The target is an archaeal DNA-directed RNA polymerase RBP11-like dimerisation domain-containing protein.

Target sequence (possibly one domain of the protein): MIKMEKVVFEKNKIKLMFKPFDQGMLNAINKKIWEDKSVKKSGFQVTHPEVGEAIFTLETEKTDAKKVWNNAVAELKKQFKEISN

Starting antibody Fv, numbered sequentially along each chain: VH: EVQLVESGAEVKKPGASVKVSCKASGYSSTNQFIHWVRQAPGQRLEWMGWIVPNNGDTKYSQKFQDRVTITRDTSASTAYMELSSLRSEDTAIYYCARQDPDIFELLGLDFSLKNIYWGQGTLVTVSS VL: QSALTQPASVSGSPGQSITISCTGTSSDVDYYDLVSWFQQHPGKAPKLMLYDDSKRPSGVSSRFSGSKSGNTASLTISGLQAEDEADYYCSSGAGYGTIVFGGGTKLTVL

Structure prediction before any mutation:
Amino acid sequence: MIKMEKVVFEKNKIKLMFKPFDQGMLNAINKKIWEDKSVKKSGFQVTHPEVGEAIFTLETEKTDAKKVWNNAVAELKKQFKEISN
Amino acid sequence: EVQLVESGAEVKKPGASVKVSCKASGYSSTNQFIHWVRQAPGQRLEWMGWIVPNNGDTKYSQKFQDRVTITRDTSASTAYMELSSLRSEDTAIYYCARQDPDIFELLGLDFSLKNIYWGQGTLVTVSS
Amino acid sequence: QSALTQPASVSGSPGQSITISCTGTSSDVDYYDLVSWFQQHPGKAPKLMLYDDSKRPSGVSSRFSGSKSGNTASLTISGLQAEDEADYYCSSGAGYGTIVFGGGTKLTVL
């Protein structure tokens, strides 16, 4: 089961720690995030490869970073359902 | 329909421990949460923690983390909550509740309570 | 942790509509997640009436509706009935399966 912890959680900036992380999933979420024009910075870094830890950073202009993240996850879920059906 | 059946009422003395069980009908190895929530007489609901029965992962509320232990027995489809060093203010009804989120619900920063199911509650009375 | 604030009680007459508010305090670190509403009759476990701010589970009457604006969520019950007399709790997630409950509102049907 994935574990996601809030390291930074501000209106226009979030950092989420994943341990373990899934690189394909984070890449897919990141691609969806960059479709939002309010994004200033988005990406993740593997911080402790031995234990599978990565930190995802998202910074936005005006639009809440939480909303951008949740929309990206919702869009990915929609695509996954279309493939599964 | 999912059903959760909790163990019977208990009377304990201060300083003792109590272990409440929660047995699920059709308990599976899916990624479900079993939450423990308590309610003292006339008080609000208090979330205590959760366990994922599939792998044993737990999370505890900060208020209870020093005194609560949540465990499971997957062969019996049962989760347990043990509260130690009981005090009279621990007199409450202890509920278990099941939630079965998908991976996208887990990734969301707005965690949904869709389809949560509750056990019937277990009264624990702490008195001298 | 930040609390969800509800009025201690509300009342209404049969057939009327009432609204119960649930107001969160926001902080720079935590935004309120999707709001759910639970009905609790005395001696019974809570029952989910609304989830994701406004969605009804199967089997819940359309008399129950919900909305959210800013950091305030509302539960509206139309066509009040005697059986609606109960305690009502709002709740919100705080990420990764954690749950925060409001203080509860006692609804009296006069």

All structures and changes in binding described here come from calculation, not experiment.

## Variant 1

Q: What happens when H:Ile103 to Trp and H:Phe104 to Met are made together in CDR-H3? (H: and L: mark the antibody's heavy and light chains; target residues have no prefix.)

A: The predicted effect is strongly negative, and the starting design remains the incumbent, or best design so far. There, H:Ile103 packs against Ile2, while the H:Phe104 ring lies on Val73, Leu76, Lys77 and Phe80 of a target helix. The variant cannot be placed on the target with confidence. Tryptophan may be too bulky, or flexible methionine a poor substitute for a flat ring, but the two effects cannot be separated.

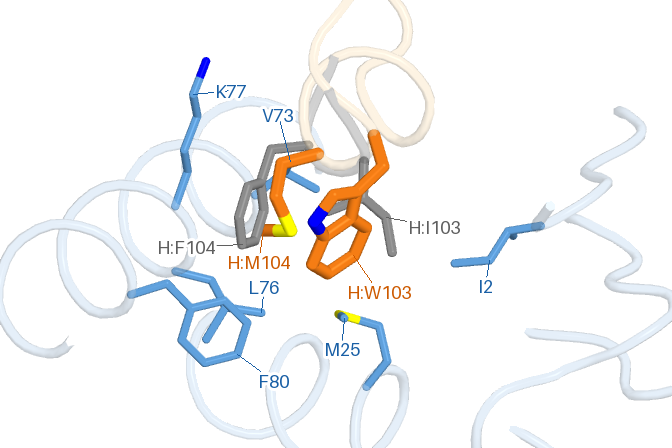
H:Ile103 to Trp and H:Phe104 to Met near Ile2, Val73, Leu76, Lys77 and Phe80, with old side chains gray, new ones orange and target residues blue. Here and below, any dashes link polar atoms that lie close in one sampled model; some don't hold up in repeat predictions, and the text doesn't count them.

## Variant 2

Q: How does H:Gly108 to Gln, also in CDR-H3, fare?

A: It comes out ahead in the prediction and becomes the incumbent. Glycine only grazes Met4 and Asn70, whereas glutamine rests against Asn70 and hydrogen bonds to its backbone. Elsewhere, H:Leu109 gains a backbone hydrogen bond to Lys6, and L:Tyr31 loses its own to Lys66. The benefit plausibly comes from a polar side chain filling unused space beside the helix.

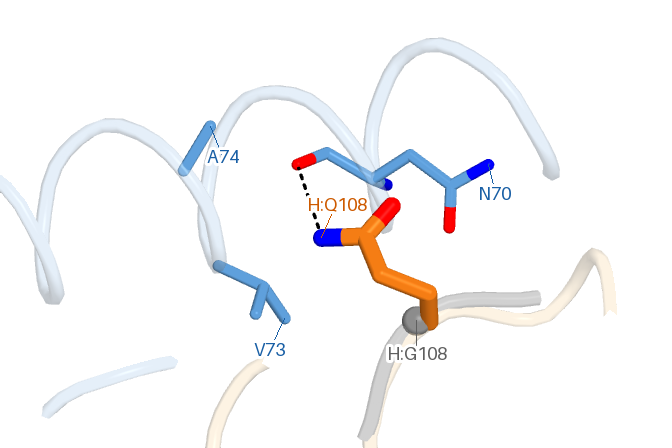
H:Gly108 to Gln beside Asn70, Val73 and Ala74.

## Variant 3

Q: Does H:Asn31 to Ser in CDR-H1 make a difference?

A: The prediction is essentially unchanged, so the incumbent stays. Asparagine just brushes Met1, and the shorter serine makes no lasting contact. Such a faint touch apparently contributes little.

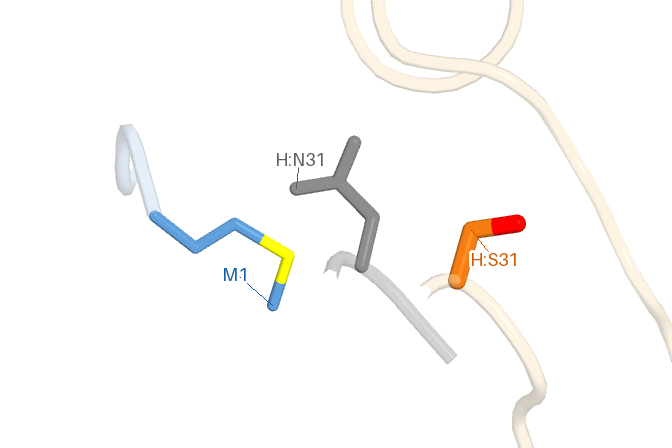
H:Asn31 to Ser near Met1.

## Variant 4

Q: What follows from H:Pro101 to Leu in CDR-H3?

A: The calculation favors it, and it is carried forward. Neither residue has a stable contact with the target, so local contacts do not explain the gain. Elsewhere, H:Trp50 and H:Asp57 now pack on Met1 and H:Leu107 reaches Phe18, while H:Leu109 gives up Met4 and its bond to Lys6. Removing proline's backbone constraint may let the loop settle differently.

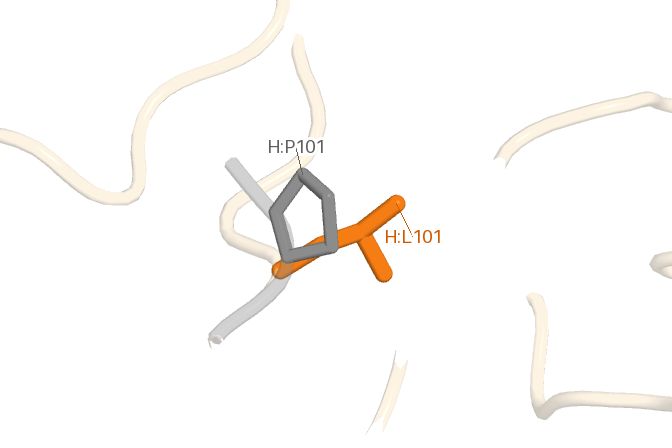
H:Pro101 to Leu, with no target residue near enough to draw.

## Variant 5

Q: What is the effect of H:Leu106 to Gly in CDR-H3?

A: The variant falls far behind the incumbent in the prediction. Leucine has only glancing contact with Met1 and Met4, and glycine retains just the touch on Met4. Farther off, H:Phe104 loses Val73, and H:Trp50 and H:Asp57 lose Met1. H:Leu109 recovers Met4 and Lys6, and L:Tyr32 forms a backbone hydrogen bond to Lys66, but these do not compensate. Leucine may help hold the loop in shape, a job that flexible glycine would do poorly.

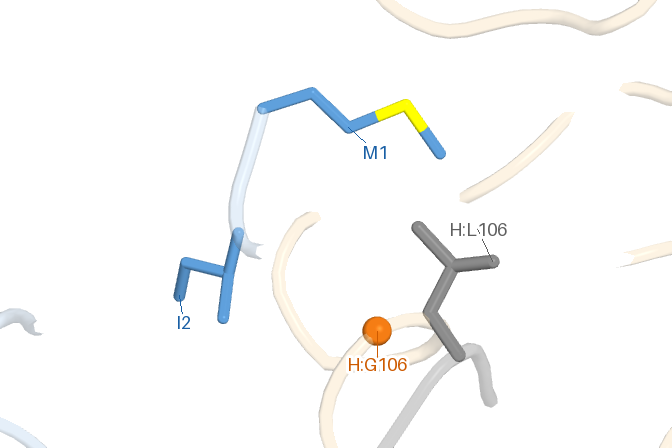
H:Leu106 to Gly near Met1 and Ile2.

## Variant 6

Q: How does H:Thr58 to Tyr in CDR-H2 fare together with H:Phe104 to Asp in CDR-H3?

A: The pair is heavily disfavored by the calculation and is dropped. No reliable binding arrangement emerges. H:Thr58 only skims Lys3 in the incumbent, while H:Phe104 covers the largely nonpolar patch of Val73, Leu76, Lys77 and Phe80. Aspartate would put a short, charged side chain there, which is costly to strip of water even with a lysine nearby. That makes it the likelier cause, although neither replacement is tested alone.

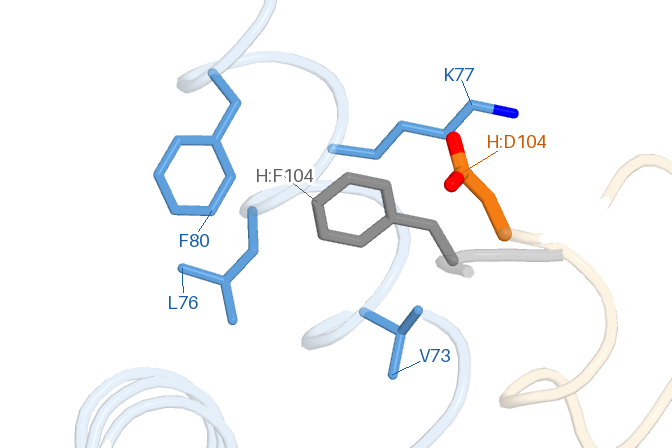
H:Phe104 to Asp facing Val73, Leu76, Lys77 and Phe80.

## Variant 7

Q: What does H:Leu107 to Asp do in CDR-H3?

A: It has a large negative predicted effect, and the incumbent stands. Leucine sits among Phe18, Met25 and Val73, with a backbone hydrogen bond to Trp69. With aspartate, the model finds no dependable placement for the antibody. These hydrophobic neighbors offer nothing to balance a negative charge, so the site probably needs a nonpolar side chain that fits it.

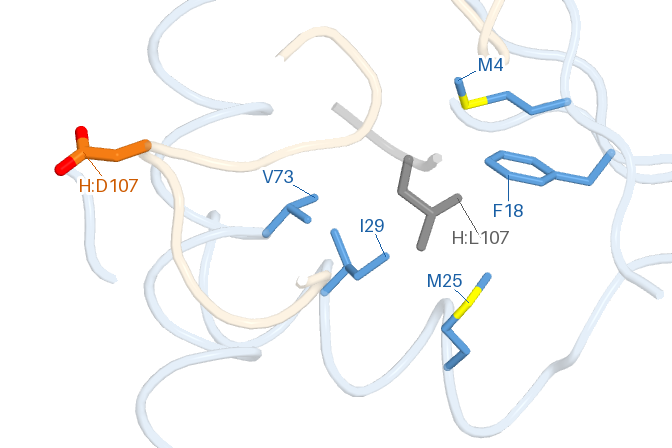
H:Leu107 to Asp, overlaid on the earlier design's pose, among Met4, Phe18, Met25, Ile29 and Val73.

## Variant 8

Q: What comes of combining H:Asn31 to Tyr in CDR-H1 with H:Gln99 to Leu in CDR-H3?

A: The predicted effect is positive, and both replacements enter the incumbent. Tyrosine packs on Met1, which asparagine no longer reliably reaches at this stage. H:99 makes no persistent target contact with either side chain. Meanwhile, H:Trp50 and H:Asp57 release Met1, and H:Leu107 releases Phe18. An aromatic ring suits methionine's nonpolar side chain, but H:Leu99 could be helping from within the antibody, so the credit belongs to the pair.

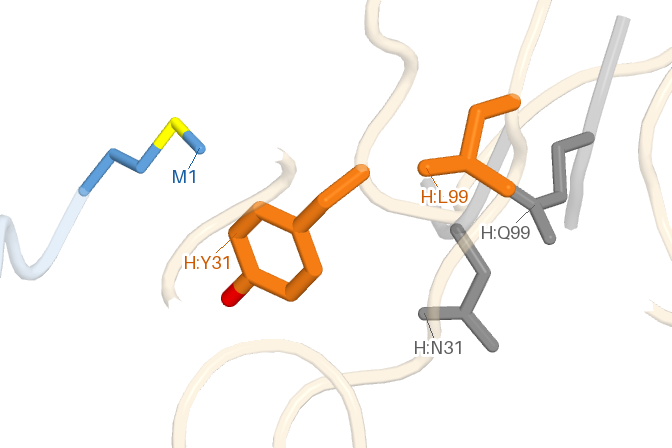
H:Asn31 to Tyr and H:Gln99 to Leu, shown with Met1.

## Variant 9

Q: How does the design respond to L:Tyr96 to Arg in CDR-L3?

A: It comes out far behind in the prediction, and tyrosine is kept. Tyrosine lies along Ile2, Lys3 and Met4 and hydrogen bonds to the Ile2 backbone. Arginine contacts only Met4, through packing and a hydrogen bond to its backbone. H:Ile103 picks up Ile2, but L:Tyr31 loses Lys67, and L:Ala94 loses its backbone hydrogen bond to Lys6. The ring seems to cover the target's N-terminal stretch better, and a positive charge near Lys3 may add to the penalty.

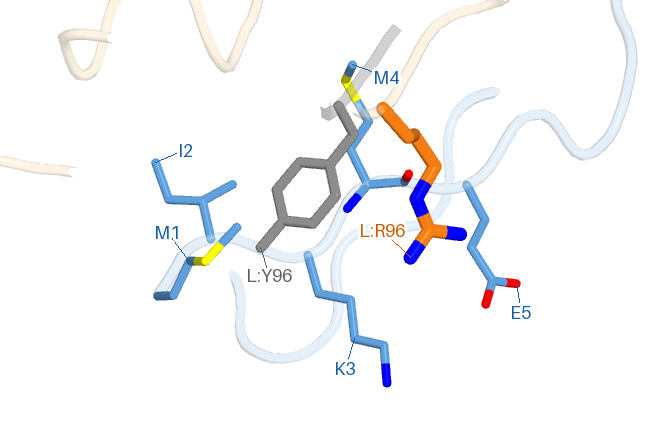
L:Tyr96 to Arg alongside target residues Met1 through Glu5.

## Variant 10

Q: What about H:Leu107 to Pro in CDR-H3?

A: The calculation strongly disfavors it, leaving the incumbent in place. Here leucine packs against Ile2, Met25 and Val73 and keeps its backbone bond to Trp69, while the proline variant yields no trustworthy complex. Proline is nonpolar, but it reaches less far and restricts the backbone. Taken with the aspartate result, this suggests that the site depends on leucine's shape and loop geometry as well as its hydrophobicity.

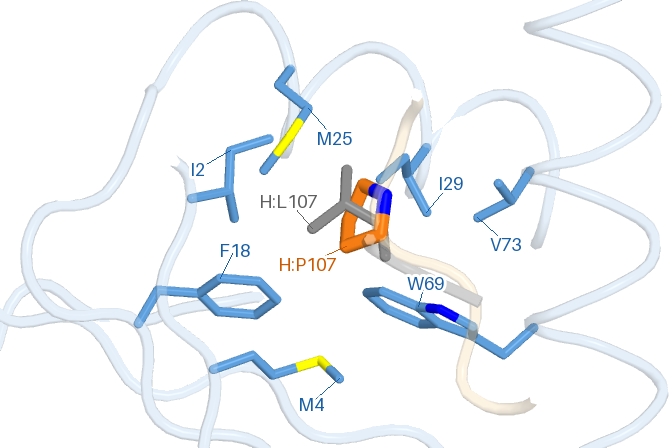
H:Leu107 to Pro among Ile2, Met4, Phe18, Met25, Ile29, Trp69 and Val73.

## Variant 11

Q: Does L:Asp28 to Gln in CDR-L1 change anything?

A: The predicted effect is neutral, and the replacement is not adopted. Aspartate grazes Lys11, and glutamine grazes both Glu10 and Lys11, so the charge at this edge seems to matter little. H:Gln108 also loses its packing and hydrogen bond with Asn70, at no evident net cost.

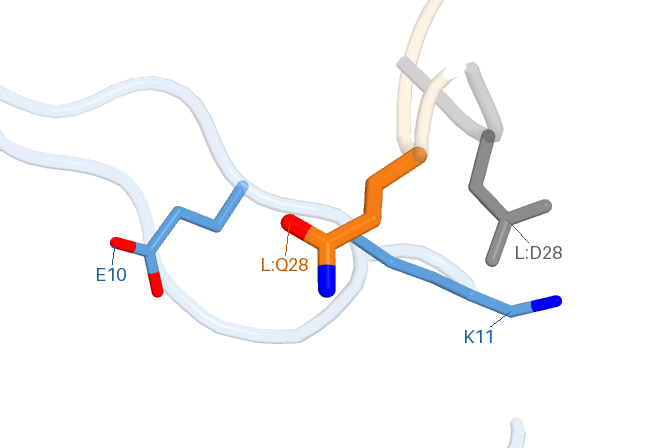
L:Asp28 to Gln near Glu10 and Lys11.

## Variant 12

Q: Where does H:Gln108 to Asn in CDR-H3 leave the design?

A: It is about level with the incumbent in the prediction, so glutamine stays. Glutamine packs on Asn70 and Val73 and hydrogen bonds to the Asn70 backbone. The shorter asparagine keeps only the packing on Asn70. The earlier gain over glycine may therefore owe more to having a side chain here, or to a steadier loop, than to that hydrogen bond.

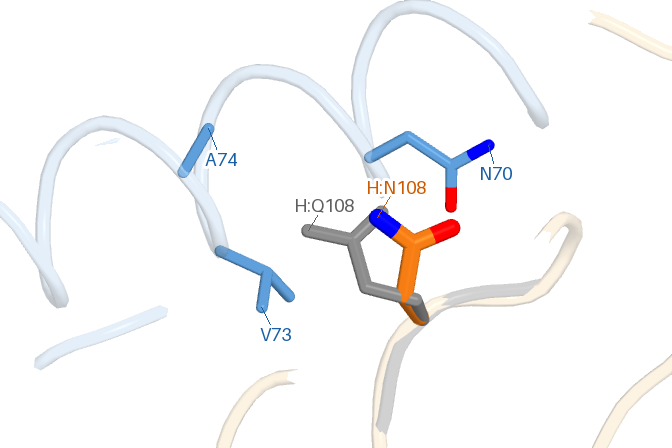
H:Gln108 to Asn beside Asn70, Val73 and Ala74.

## Variant 13

Q: What results from H:Asn55 to Ser in CDR-H2?

A: The calculation shows no clear preference, and the incumbent is retained. Asparagine is at the fringe of Met1, and serine has no consistent target contact. As in variant 3, losing a marginal polar contact with this methionine appears to cost little.

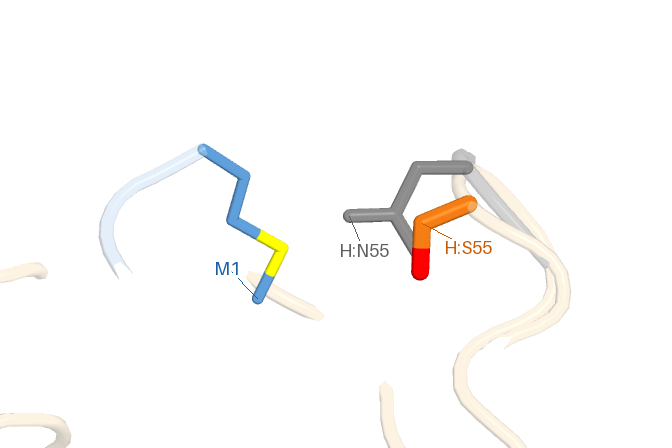
H:Asn55 to Ser near Met1.

## Variant 14

Q: How does L:Tyr31 to Ile in CDR-L1 compare?

A: Predicted binding is much the same, and tyrosine remains. It packs on Lys66 and Lys67 and makes a backbone hydrogen bond to Lys66, whereas isoleucine only brushes Lys66. The contacts alone would suggest a loss and do not explain the tie. Perhaps interactions with these flexible lysines are worth little.

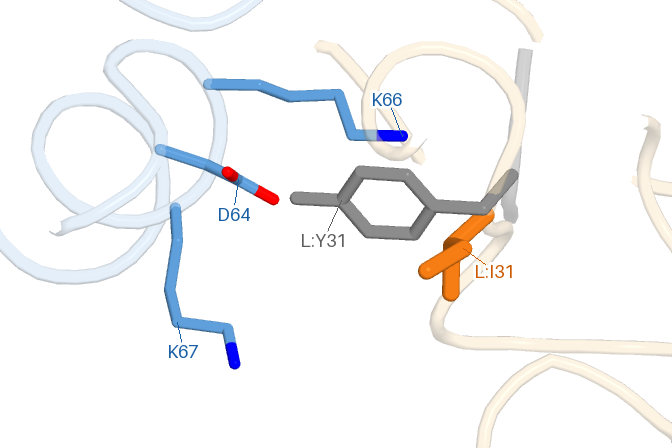
L:Tyr31 to Ile near Asp64, Lys66 and Lys67.

## Variant 15

Q: What happens with H:Leu106 to Met in CDR-H3 plus L:Tyr31 to Gln in CDR-L1?

A: The pair comes out behind in the prediction and is not kept. Methionine packs on Met1, as leucine does in the incumbent. Glutamine trades tyrosine's contacts with Lys66 and Lys67 for a faint touch on Lys66. H:Val52 also loses Met1, while H:Ile103 gains Ile2. Isoleucine gives up the same lysine contacts without penalty, so their loss alone is an unlikely explanation. Glutamine's polarity, methionine's flexibility or both could be responsible.

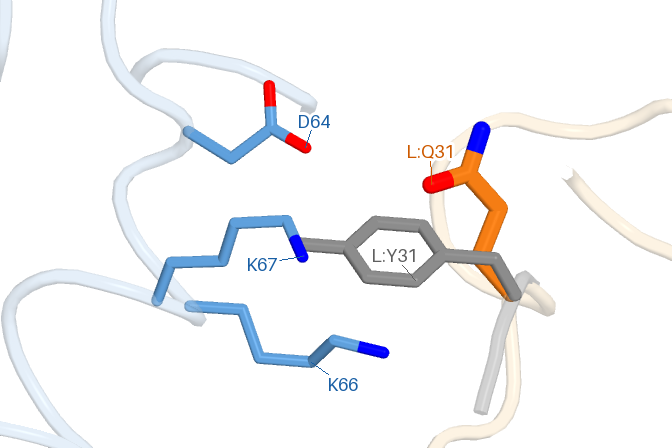
L:Tyr31 to Gln near Asp64, Lys66 and Lys67.

## The final design

The best design overall is variant 8, which carries H:Asn31 to Tyr, H:Gln99 to Leu, H:Pro101 to Leu and H:Gly108 to Gln. It comes out far ahead of the starting design in the prediction, and its interface is modelled with confidence.

Final sequence: VH: EVQLVESGAEVKKPGASVKVSCKASGYSSTYQFIHWVRQAPGQRLEWMGWIVPNNGDTKYSQKFQDRVTITRDTSASTAYMELSSLRSEDTAIYYCARLDLDIFELLQLDFSLKNIYWGQGTLVTVSS VL: QSALTQPASVSGSPGQSITISCTGTSSDVDYYDLVSWFQQHPGKAPKLMLYDDSKRPSGVSSRFSGSKSGNTASLTISGLQAEDEADYYCSSGAGYGTIVFGGGTKLTVL

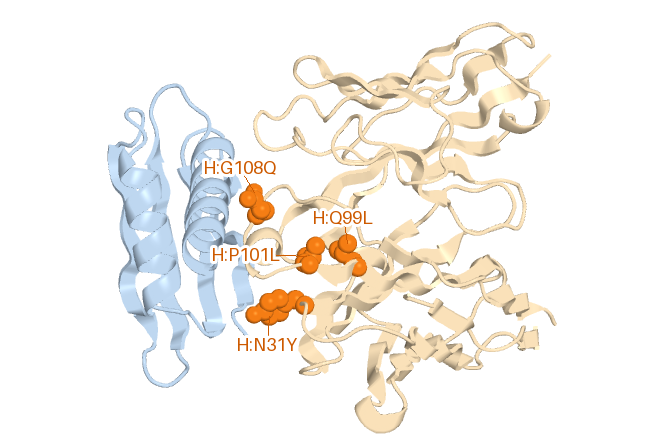
The whole final complex, with the target pale blue, the binder pale orange and side chains that differ from the start as orange spheres.

## What this target wants

The predictions favor a hydrophobic CDR-H3 surface against the target helix running from Lys66 to Phe80. Leucine at H:107 fits among Ile2, Met25 and Val73. Phenylalanine at H:104 covers Val73, Leu76, Lys77 and Phe80, though the evidence for it comes only from paired replacements. H:Leu109 packs on Phe9, Leu16, Lys66 and Trp69, and H:Asp102 and H:Asp110 form salt bridges with Lys77 and Lys66; these positions are never varied. At H:108, either glutamine or asparagine suits the space beside Asn70.

At the target's N-terminus, the calculation favors tyrosine at L:96 along Ile2 to Met4. Met1 is surrounded by the aromatic and aliphatic side chains of H:Tyr31, H:Phe33, H:Val52 and H:Leu106. Leucine is preferred to proline at H:101 despite making no steady contact, and H:Leu99 is favored in combination with H:Tyr31. The edges are more forgiving, accepting serine at H:55, glutamine at L:28 or isoleucine at L:31 with little predicted change.

The predictions argue most clearly against aspartate or proline at H:107, glycine at H:106 and arginine at L:96, and they also caution against giving up the ring at H:104.